The target is a nitroreductase from the Terrabacteria group.

Target sequence: MNDWQKRNQQVIEDFRAHAGHVEGWSPLVLITMKGAKTGQERIVPLMRVQDGDRVLAVASKGGSPKHPEWYNNLVANPDVTVENGHDTYPATARILTGTEREKAFELAAKVFPPYAEYQQKTSREIPVFAIERTAK

Starting minibinder sequence: EPSRFYRYITRRFGELRREGFVKLARNFQLQFLNDNAPELERAETDPAAYDAIVAEFESLIAAFARAFRRHR

Co-folded model of the target and the binder:
């Protein structure tokens, strides 16, 4: 297990031990998604961007011309599990478009200002997913 | 022993903390690692891959610093 895998594992453990309130961090959410290539589940801790009853996931990759690999996972396998605070629930990732995407991106950039800088670095429209609770 | 990149990134985040970016610096680091996992894996054994990921990280640090000042 390499250094960033060990760091990622520690973040997940701390999240679960403290109901999502990891000291010294801005709020996080855990998204368990199925790998597009491997079919293996992967827990991805992300910045928590709360949008009403849903959370947002921003596939910025720092304004790179390419999407992050986890973008492909959500496109291929949109049914995920969310851990947010004490709450664990099934959800569906839906890529946002048009005005809905623009409003969601603005909200995310208030939480994490670098997103606005990343969008200026690339002609790629940075994808925003809404992660919406399902009844399943 | 931590990898060469991990020692570098830890030092750079220490510098960011001195500039008052503490609250978001850790989340920035986490996001970078999650977004670039394949590139980081290659960088463990490939010097050209290491140089590329350092350059990408430095570009993002600059963007992070501008965004923080811009949205005070």
């Amino acid at each position: 297990m390499n250094d960033w895998q060990k760091r990622n594992q520690q973040v997940i453990e701390d999240f679960r031990a403290h109901a999502g309130h990891v000291e010294g961090w801005s709020p996080l959410v855990l998204i368990t998604m199925k790998g597009a290539k491997t079919g293996q589940e992967r827990i991805v801790p992300l910045m928590r961007v709360q949008d009403g009853d849903r959370v947002l996931a921003v596939a910025s990759k720092g304004g790179s011309p390419k999407h992050p690999e986890w973008y492909n996972n959500l496109v291929a396998n949109p049914d995920v599990t969310v851990e947010n605070g004490h709450d664990t629930y099934p959800a569906t990732a839906r890529i946002l478009t048009g005005t809905e995407r623009e409003k969601a991106f603005e909200l995310a950039a208030k939480v994490f200002p670098p997103y606005a800088e990343y969008q200026q670095k690339t002609s790629r429209e940075i994808p925003v997913f809404a992660i919406e609770r399902t009844a399943k | 022993e931590p990898s060469r990149f991990y020692r570098y990134i830890t030092r750079r985040f220490g510098e960011l903390r001195r500039e008052g970016f503490v609250k978001l610096a850790r989340n920035f680091q986490l996001q970078f690692l999650n977004d670039n996992a394949p590139e980081l894996e290659r960088a463990e054994t490939d010097p050209a891959a290491y140089d590329a990921i350092v350059a990408e990280f430095e570009s993002l640090i600059a963007a992070f610093a501008r965004a923080f000042r811009r949205h005070r």

All structures and binding outcomes below are a computer model's predictions, not measurements.

The first mutant carries N34D in helix 2 of the binder, where N34 hydrogen bonds to the backbone of target P45. Predicted binding is weaker, and the starting design remains the current lead. The model cannot place this mutant reliably, so its contacts are unknown. A plausible cause is that aspartate, unlike asparagine, cannot donate a hydrogen bond to a backbone carbonyl.

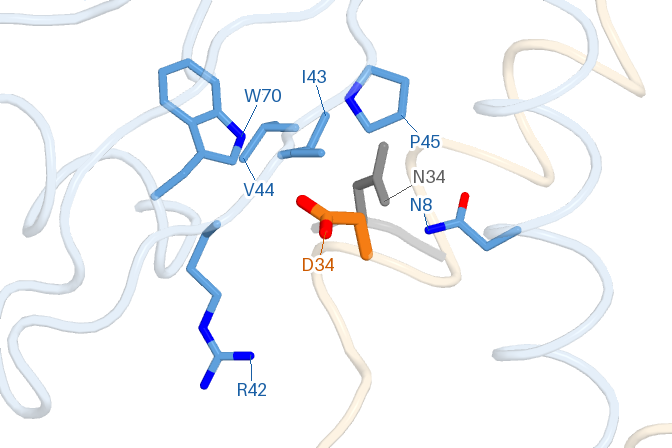
Binder mutation N34D, with the old side chain in gray, the new one in orange, and target residues including N8, V44 and P45 in blue. Dashes in these pictures mark polar contacts in a single prediction; the text goes by what most predictions agree on, which may be fewer bonds.

F28A removes a helix 2 aromatic ring that rests against target F112. The modelled interface improves, and this mutant becomes the current lead. A28 still touches F112, while binder N34 gains contact with target V44 and binder L60 loses contact with target G62. The ring appears unnecessary, and a smaller side chain may let the helix settle more comfortably.

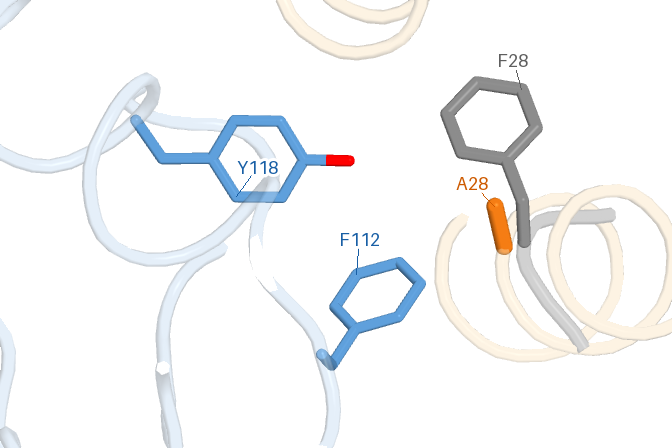
Binder mutation F28A beside target F112 and Y118.

K23P and N27Q are made together in helix 2. K23 lies against target G24 and W25, while N27 touches target S26 and M47 and hydrogen bonds to the S26 backbone. Predicted binding is essentially unchanged, and neither mutation is kept. P23 makes no lasting contact, whereas Q27 preserves the asparagine's interactions and also reaches W25. The loss and gain may offset each other, or both may be minor.

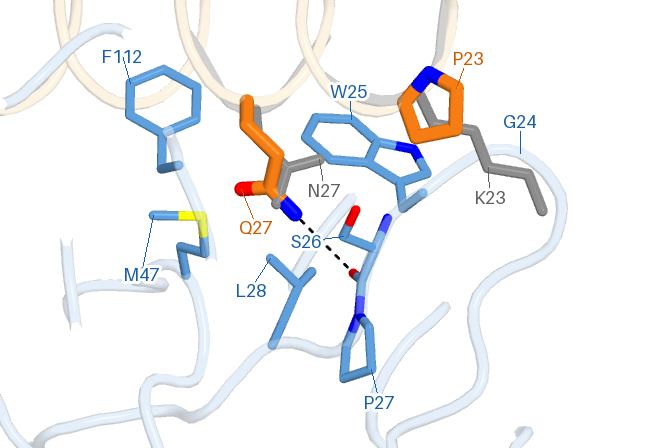
Binder mutations K23P and N27Q with target G24, W25, S26 and M47.

Another helix 2 pair is R26Q and L30V. R26 contacts target G24 and W25, close to the like charge of target R7, and L30 spans target W25 and P45. By the model, this mutant is less likely to bind, so the current lead stands. Q26 hydrogen bonds to the G24 backbone, V30 retains only P45, and binder Q31 loses its hydrogen bond to target Y115. Lost packing against W25 may outweigh any relief of charge repulsion, though the two mutations cannot be judged separately.

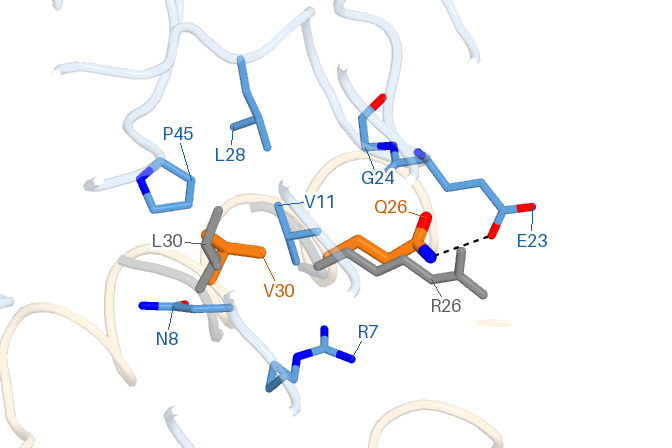
Binder mutations R26Q and L30V near target R7, G24 and P45.

F68M alters a helix 3 residue that has no consistent contact with the target. Predicted binding is much stronger, and the mutation joins F28A in the current lead. M68 packs against target P114, and binder L60 regains target G62. The flexible methionine probably reaches a nonpolar proline surface that the rigid phenyl ring cannot fit against.

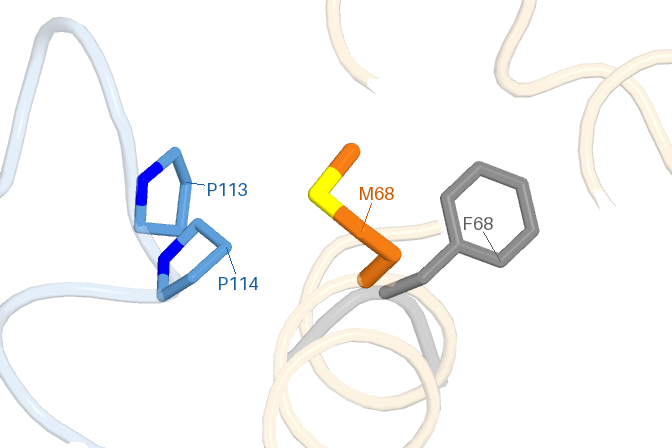
Binder mutation F68M beside target P113 and P114.

L60K places a charge in helix 3, where L60 sits against target G62 and Y118. The modelled interface deteriorates, and the mutation is dropped. K60 keeps G62 and hydrogen bonds to the backbone of target K61, but leaves Y118. Despite some new contacts elsewhere, the hydrogen bonds from binder N36 to target K61 and from the binder S59 backbone to target K121 disappear. Lysine likely suits this site poorly because it gives up packing on an aromatic ring and adds positive charge near target lysines.

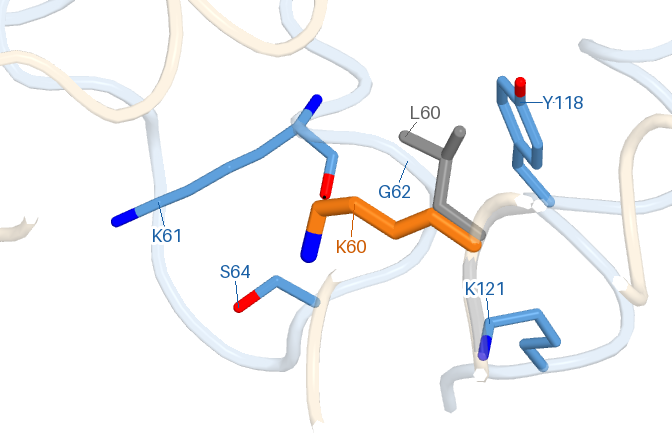
Binder mutation L60K with target K61, G62, Y118 and K121.

K23R is combined with D35S in helix 2. In the current lead, K23 touches target W25 and S26. D35 nestles against target K61 and P68, hydrogen bonding to the K61 backbone and to target W70. The model predicts weaker binding, and the pair is set aside. R23 contacts target G24 and W25, while S35 keeps the aspartate's packing without its hydrogen bonds. Binder N36 also loses its bond to K61. Disruption of this polar network is a likely cause, although D35S is not tested alone.

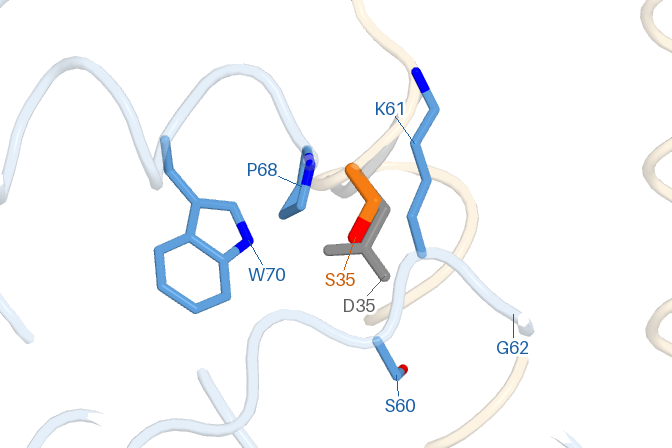
Binder mutation D35S among target K61, P68 and W70.

The next mutant pairs K23Y with L40I, changing helix 2 where K23 meets target W25 and S26 and where L40 meets target W4. It is less likely to bind, by the model, and is not retained. Y23 lies on target G24 and W25, but I40 makes no stable contact. Binder N27 also trades its packing and backbone bond at target S26 for a side-chain bond. The β-branched isoleucine may have the wrong shape to reach W4, but either mutation could be responsible.

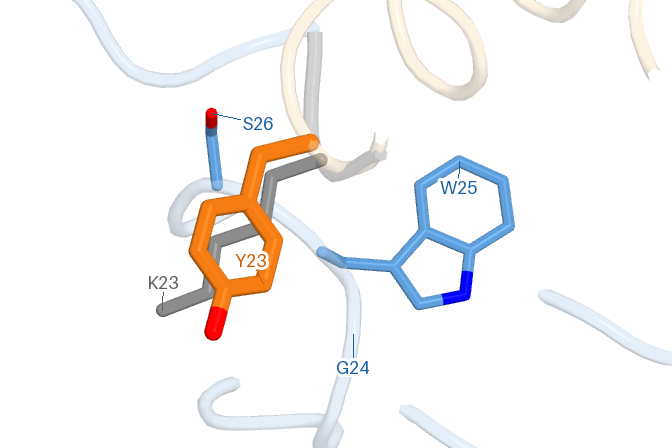
Binder mutation K23Y beside target G24, W25 and S26.

L30A and E44D shorten two helix 2 side chains: L30, which contacts target W25 and P45, and E44, which contacts target W4. The modelled interface deteriorates sharply, leaving the current lead in place. A30 reaches only W25, and D44 no longer engages the target. Hydrogen bonds from binder S3 to target D3 and from binder N36 to target K61 are also lost. Together with the L30V mutant, this suggests that leucine's reach across W25 and P45 matters, although both tests include a second mutation.

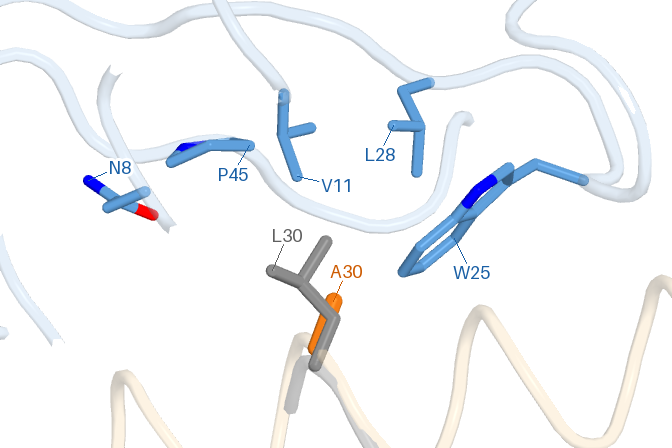
Binder mutation L30A with target W25, L28 and P45.

L24P in helix 2 accompanies L60Y in helix 3. L24 rests on target F112, and L60 on target G62 and Y118. This mutant is more likely to bind, by the model, and both mutations enter the current lead. Y60 keeps the leucine's partners, and binder A63 gains target K121. P24 only grazes F112, and binder A28 loses that contact. Tyrosine may offer Y118 a broader packing surface, or proline may adjust how helix 2 sits, but neither can be credited alone.

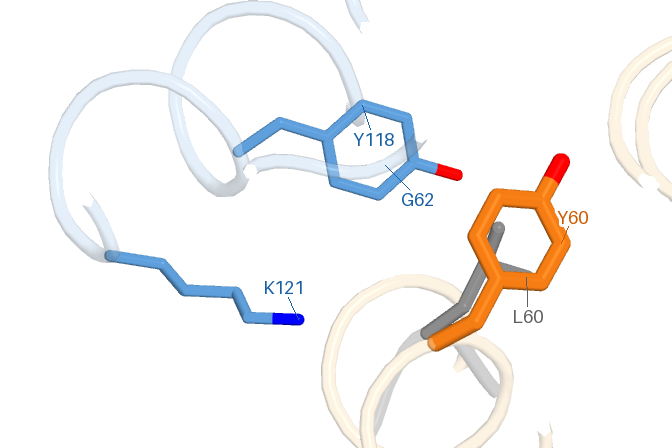
Binder mutation L60Y with target G62, Y118 and K121.

V22Q and Q31W both fall in helix 2, where V22 brushes target G24 and Q31 hydrogen bonds to target Y115. Predicted binding is far weaker, and both are discarded. Q22 has no persistent partner. W31 loses the Y115 bond and contacts target L28, P45, L46, M47 and F112, while binder N34 loses its contact with target V44 and its bond to the P45 backbone. The bulky indole may displace polar interactions that its extra packing cannot replace, though V22Q could also contribute.

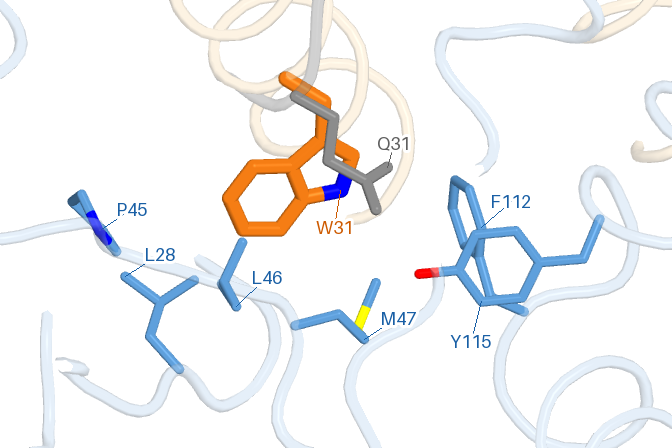
Binder mutation Q31W among target P45, M47, F112 and Y115.

L33V trims a helix 2 side chain that leans on target W4. The modelled interface is about as good as before, and the current lead keeps leucine. V33 still touches W4. Binder F5, Y6 and I9 gain contact with that tryptophan as binder A37 loses it, so neighbouring side chains seem able to compensate for the smaller residue.

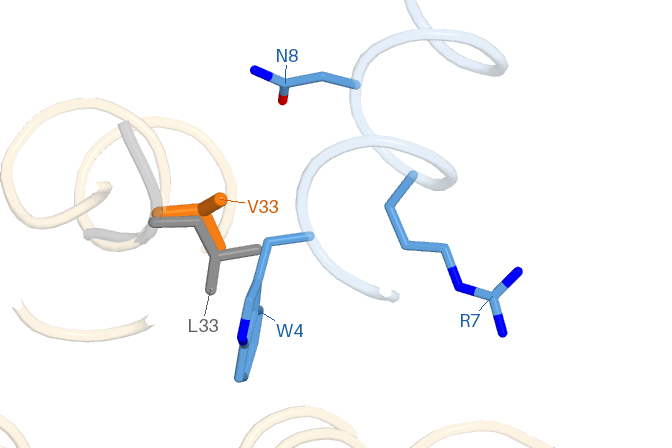
Binder mutation L33V near target W4, R7 and N8.

D35T replaces the helix 2 aspartate that contacts target K61 and P68 and hydrogen bonds to target W70 and the K61 backbone. The model rates this mutant much less likely to bind, and D35 stays. T35 retains only the P68 contact, and binder N34, N36 and A37 lose interactions with target V44, K61 and W4, respectively. As with serine, a hydroxyl apparently cannot stand in for the carboxylate, which may anchor this whole stretch of helix.

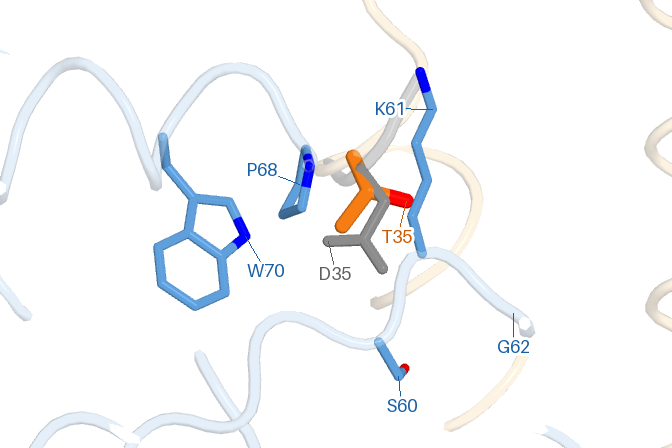
Binder mutation D35T with target K61, P68 and W70.

Q29Y introduces an aromatic ring at a helix 2 position with no regular target partner in the current lead. Binding is predicted to be weaker, so glutamine is retained. Y29 makes only glancing contact with target R7, while binder Y6 loses both its hydrogen bond and its packing with that arginine. The new ring may disturb this arrangement without supplying an equivalent.

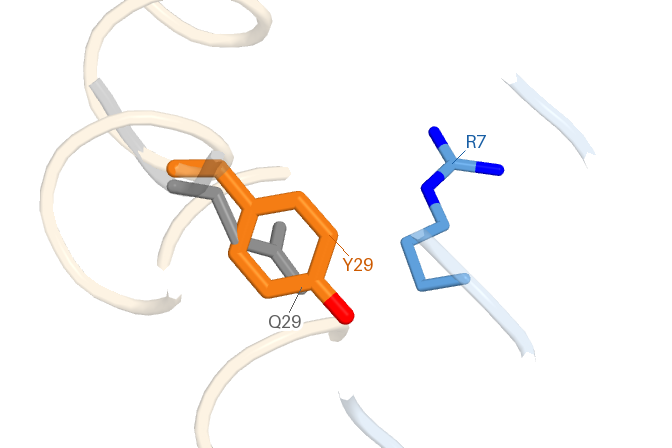
Binder mutation Q29Y beside target R7.

E39L puts a nonpolar residue in helix 2 where E39 forms a salt bridge with target K61. The modelled interface deteriorates, and the current lead is unchanged. L39 finds no stable partner, and binder N36 again loses its hydrogen bond to K61. Loss of the charge pairing is the likely cause, since leucine offers nothing to the lysine's amino group.

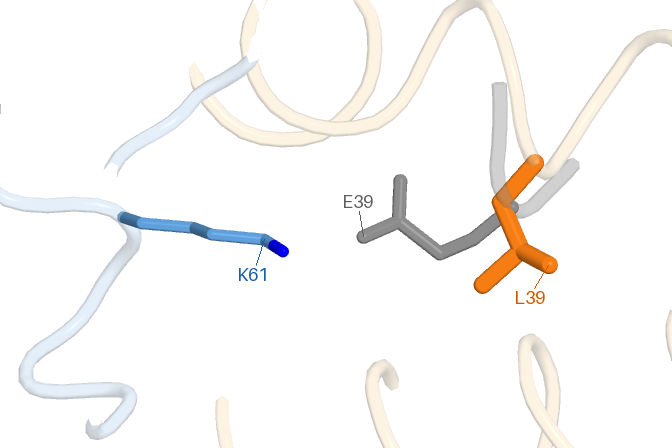
Binder mutation E39L beside target K61.

H71N lies at the end of helix 3, where H71 touches target P113. Predicted binding holds roughly steady, and the mutation is not adopted. N71 keeps the P113 contact, although hydrogen bonds from binder Y6 to target R7 and from the binder S59 backbone to target K121 drop out. This peripheral contact does not seem to require an imidazole ring.

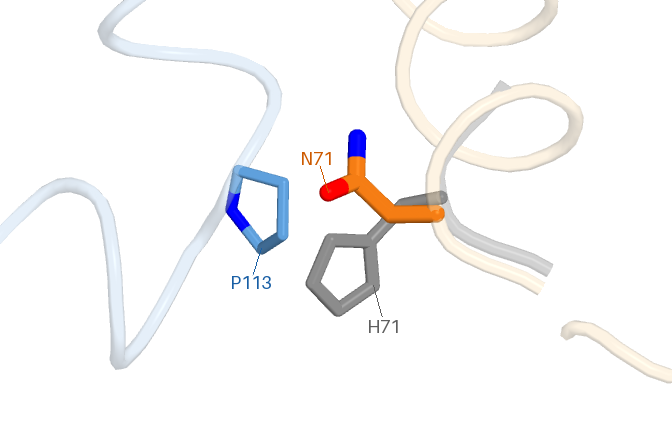
Binder mutation H71N next to target P113.

N27D is tested together with L33V in helix 2. N27 hydrogen bonds to the backbone of target S26 and touches target M47, while L33 contacts target W4. By the model, the mutant is about as likely to bind as the current lead, which is retained. D27 keeps M47 and bonds to the S26 side chain instead, and the packing around W4 shifts as it does with L33V alone. The serine hydroxyl probably gives aspartate an adequate alternative partner.

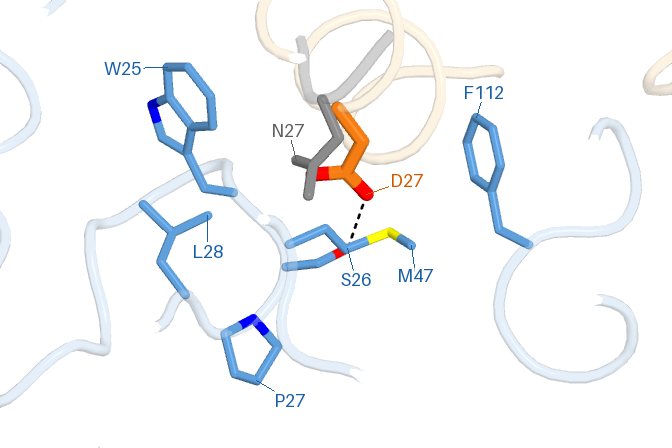
Binder mutation N27D with target W25, S26 and M47.

N27Q, now on its own, lengthens the helix 2 amide that meets target M47 and the backbone of target S26. There is no appreciable change in predicted binding, and asparagine stays. Q27 maintains both interactions and adds packing against target W25 and S26, while binder R26 and Q31 also gain contacts. These additions bring no evident benefit, suggesting that the site accepts several polar side chains about equally.

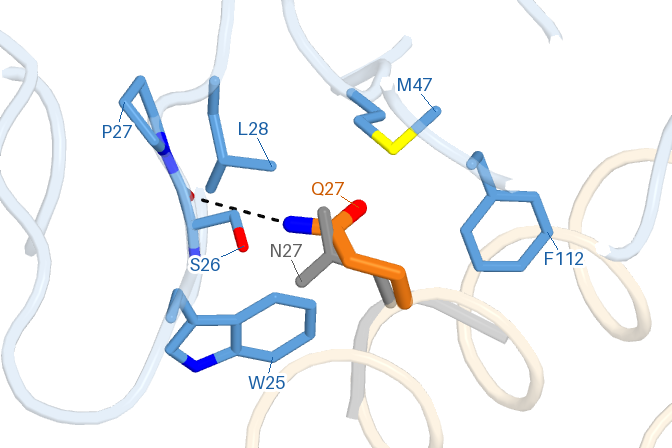
Binder mutation N27Q with target W25, S26 and M47.

The best design overall carries L24P, F28A, L60Y and F68M. Its predicted binding is far stronger than that of the starting design, and its interface is modelled with confidence.

Final sequence: EPSRFYRYITRRFGELRREGFVKPARNAQLQFLNDNAPELERAETDPAAYDAIVAEFESYIAAFARAMRRHR

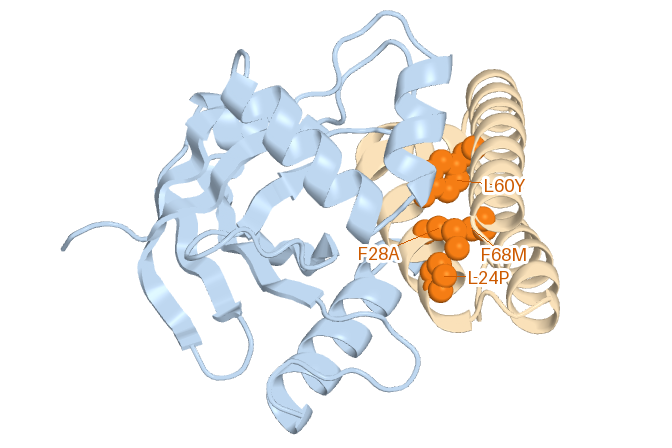
The final complex, with the target in pale blue, the binder in pale orange, and side chains that differ from the start as orange spheres.

Against this target, the predictions favor a binder with well-matched polar groups along helix 2. Binder D35 bonds to target W70 and the K61 backbone, binder E39 pairs with the charge of K61, and the amide of binder N34 meets the backbone of target P45. The bond from binder Q31 to target Y115, and leucines at binder positions 30 (on target W25 and P45) and 40 (on target W4), also appear worth keeping, although that evidence comes from double mutants. Alanine is preferred to phenylalanine at binder position 28.

On helix 3, the predictions favor methionine at position 68 against target P114 and a large uncharged residue at position 60 against target G62 and Y118, with tyrosine tested only alongside L24P. Binder R66 and R70 form salt bridges with target E117, but their importance is untested. Binder positions 27, 33 and 71 tolerate the modest substitutions tried. The changes to avoid in the binder, by the model, are removing the carboxylate at 35 or 39, placing aspartate at 34 or lysine at 60, and adding a bulky aromatic ring at 29 or, probably, 31.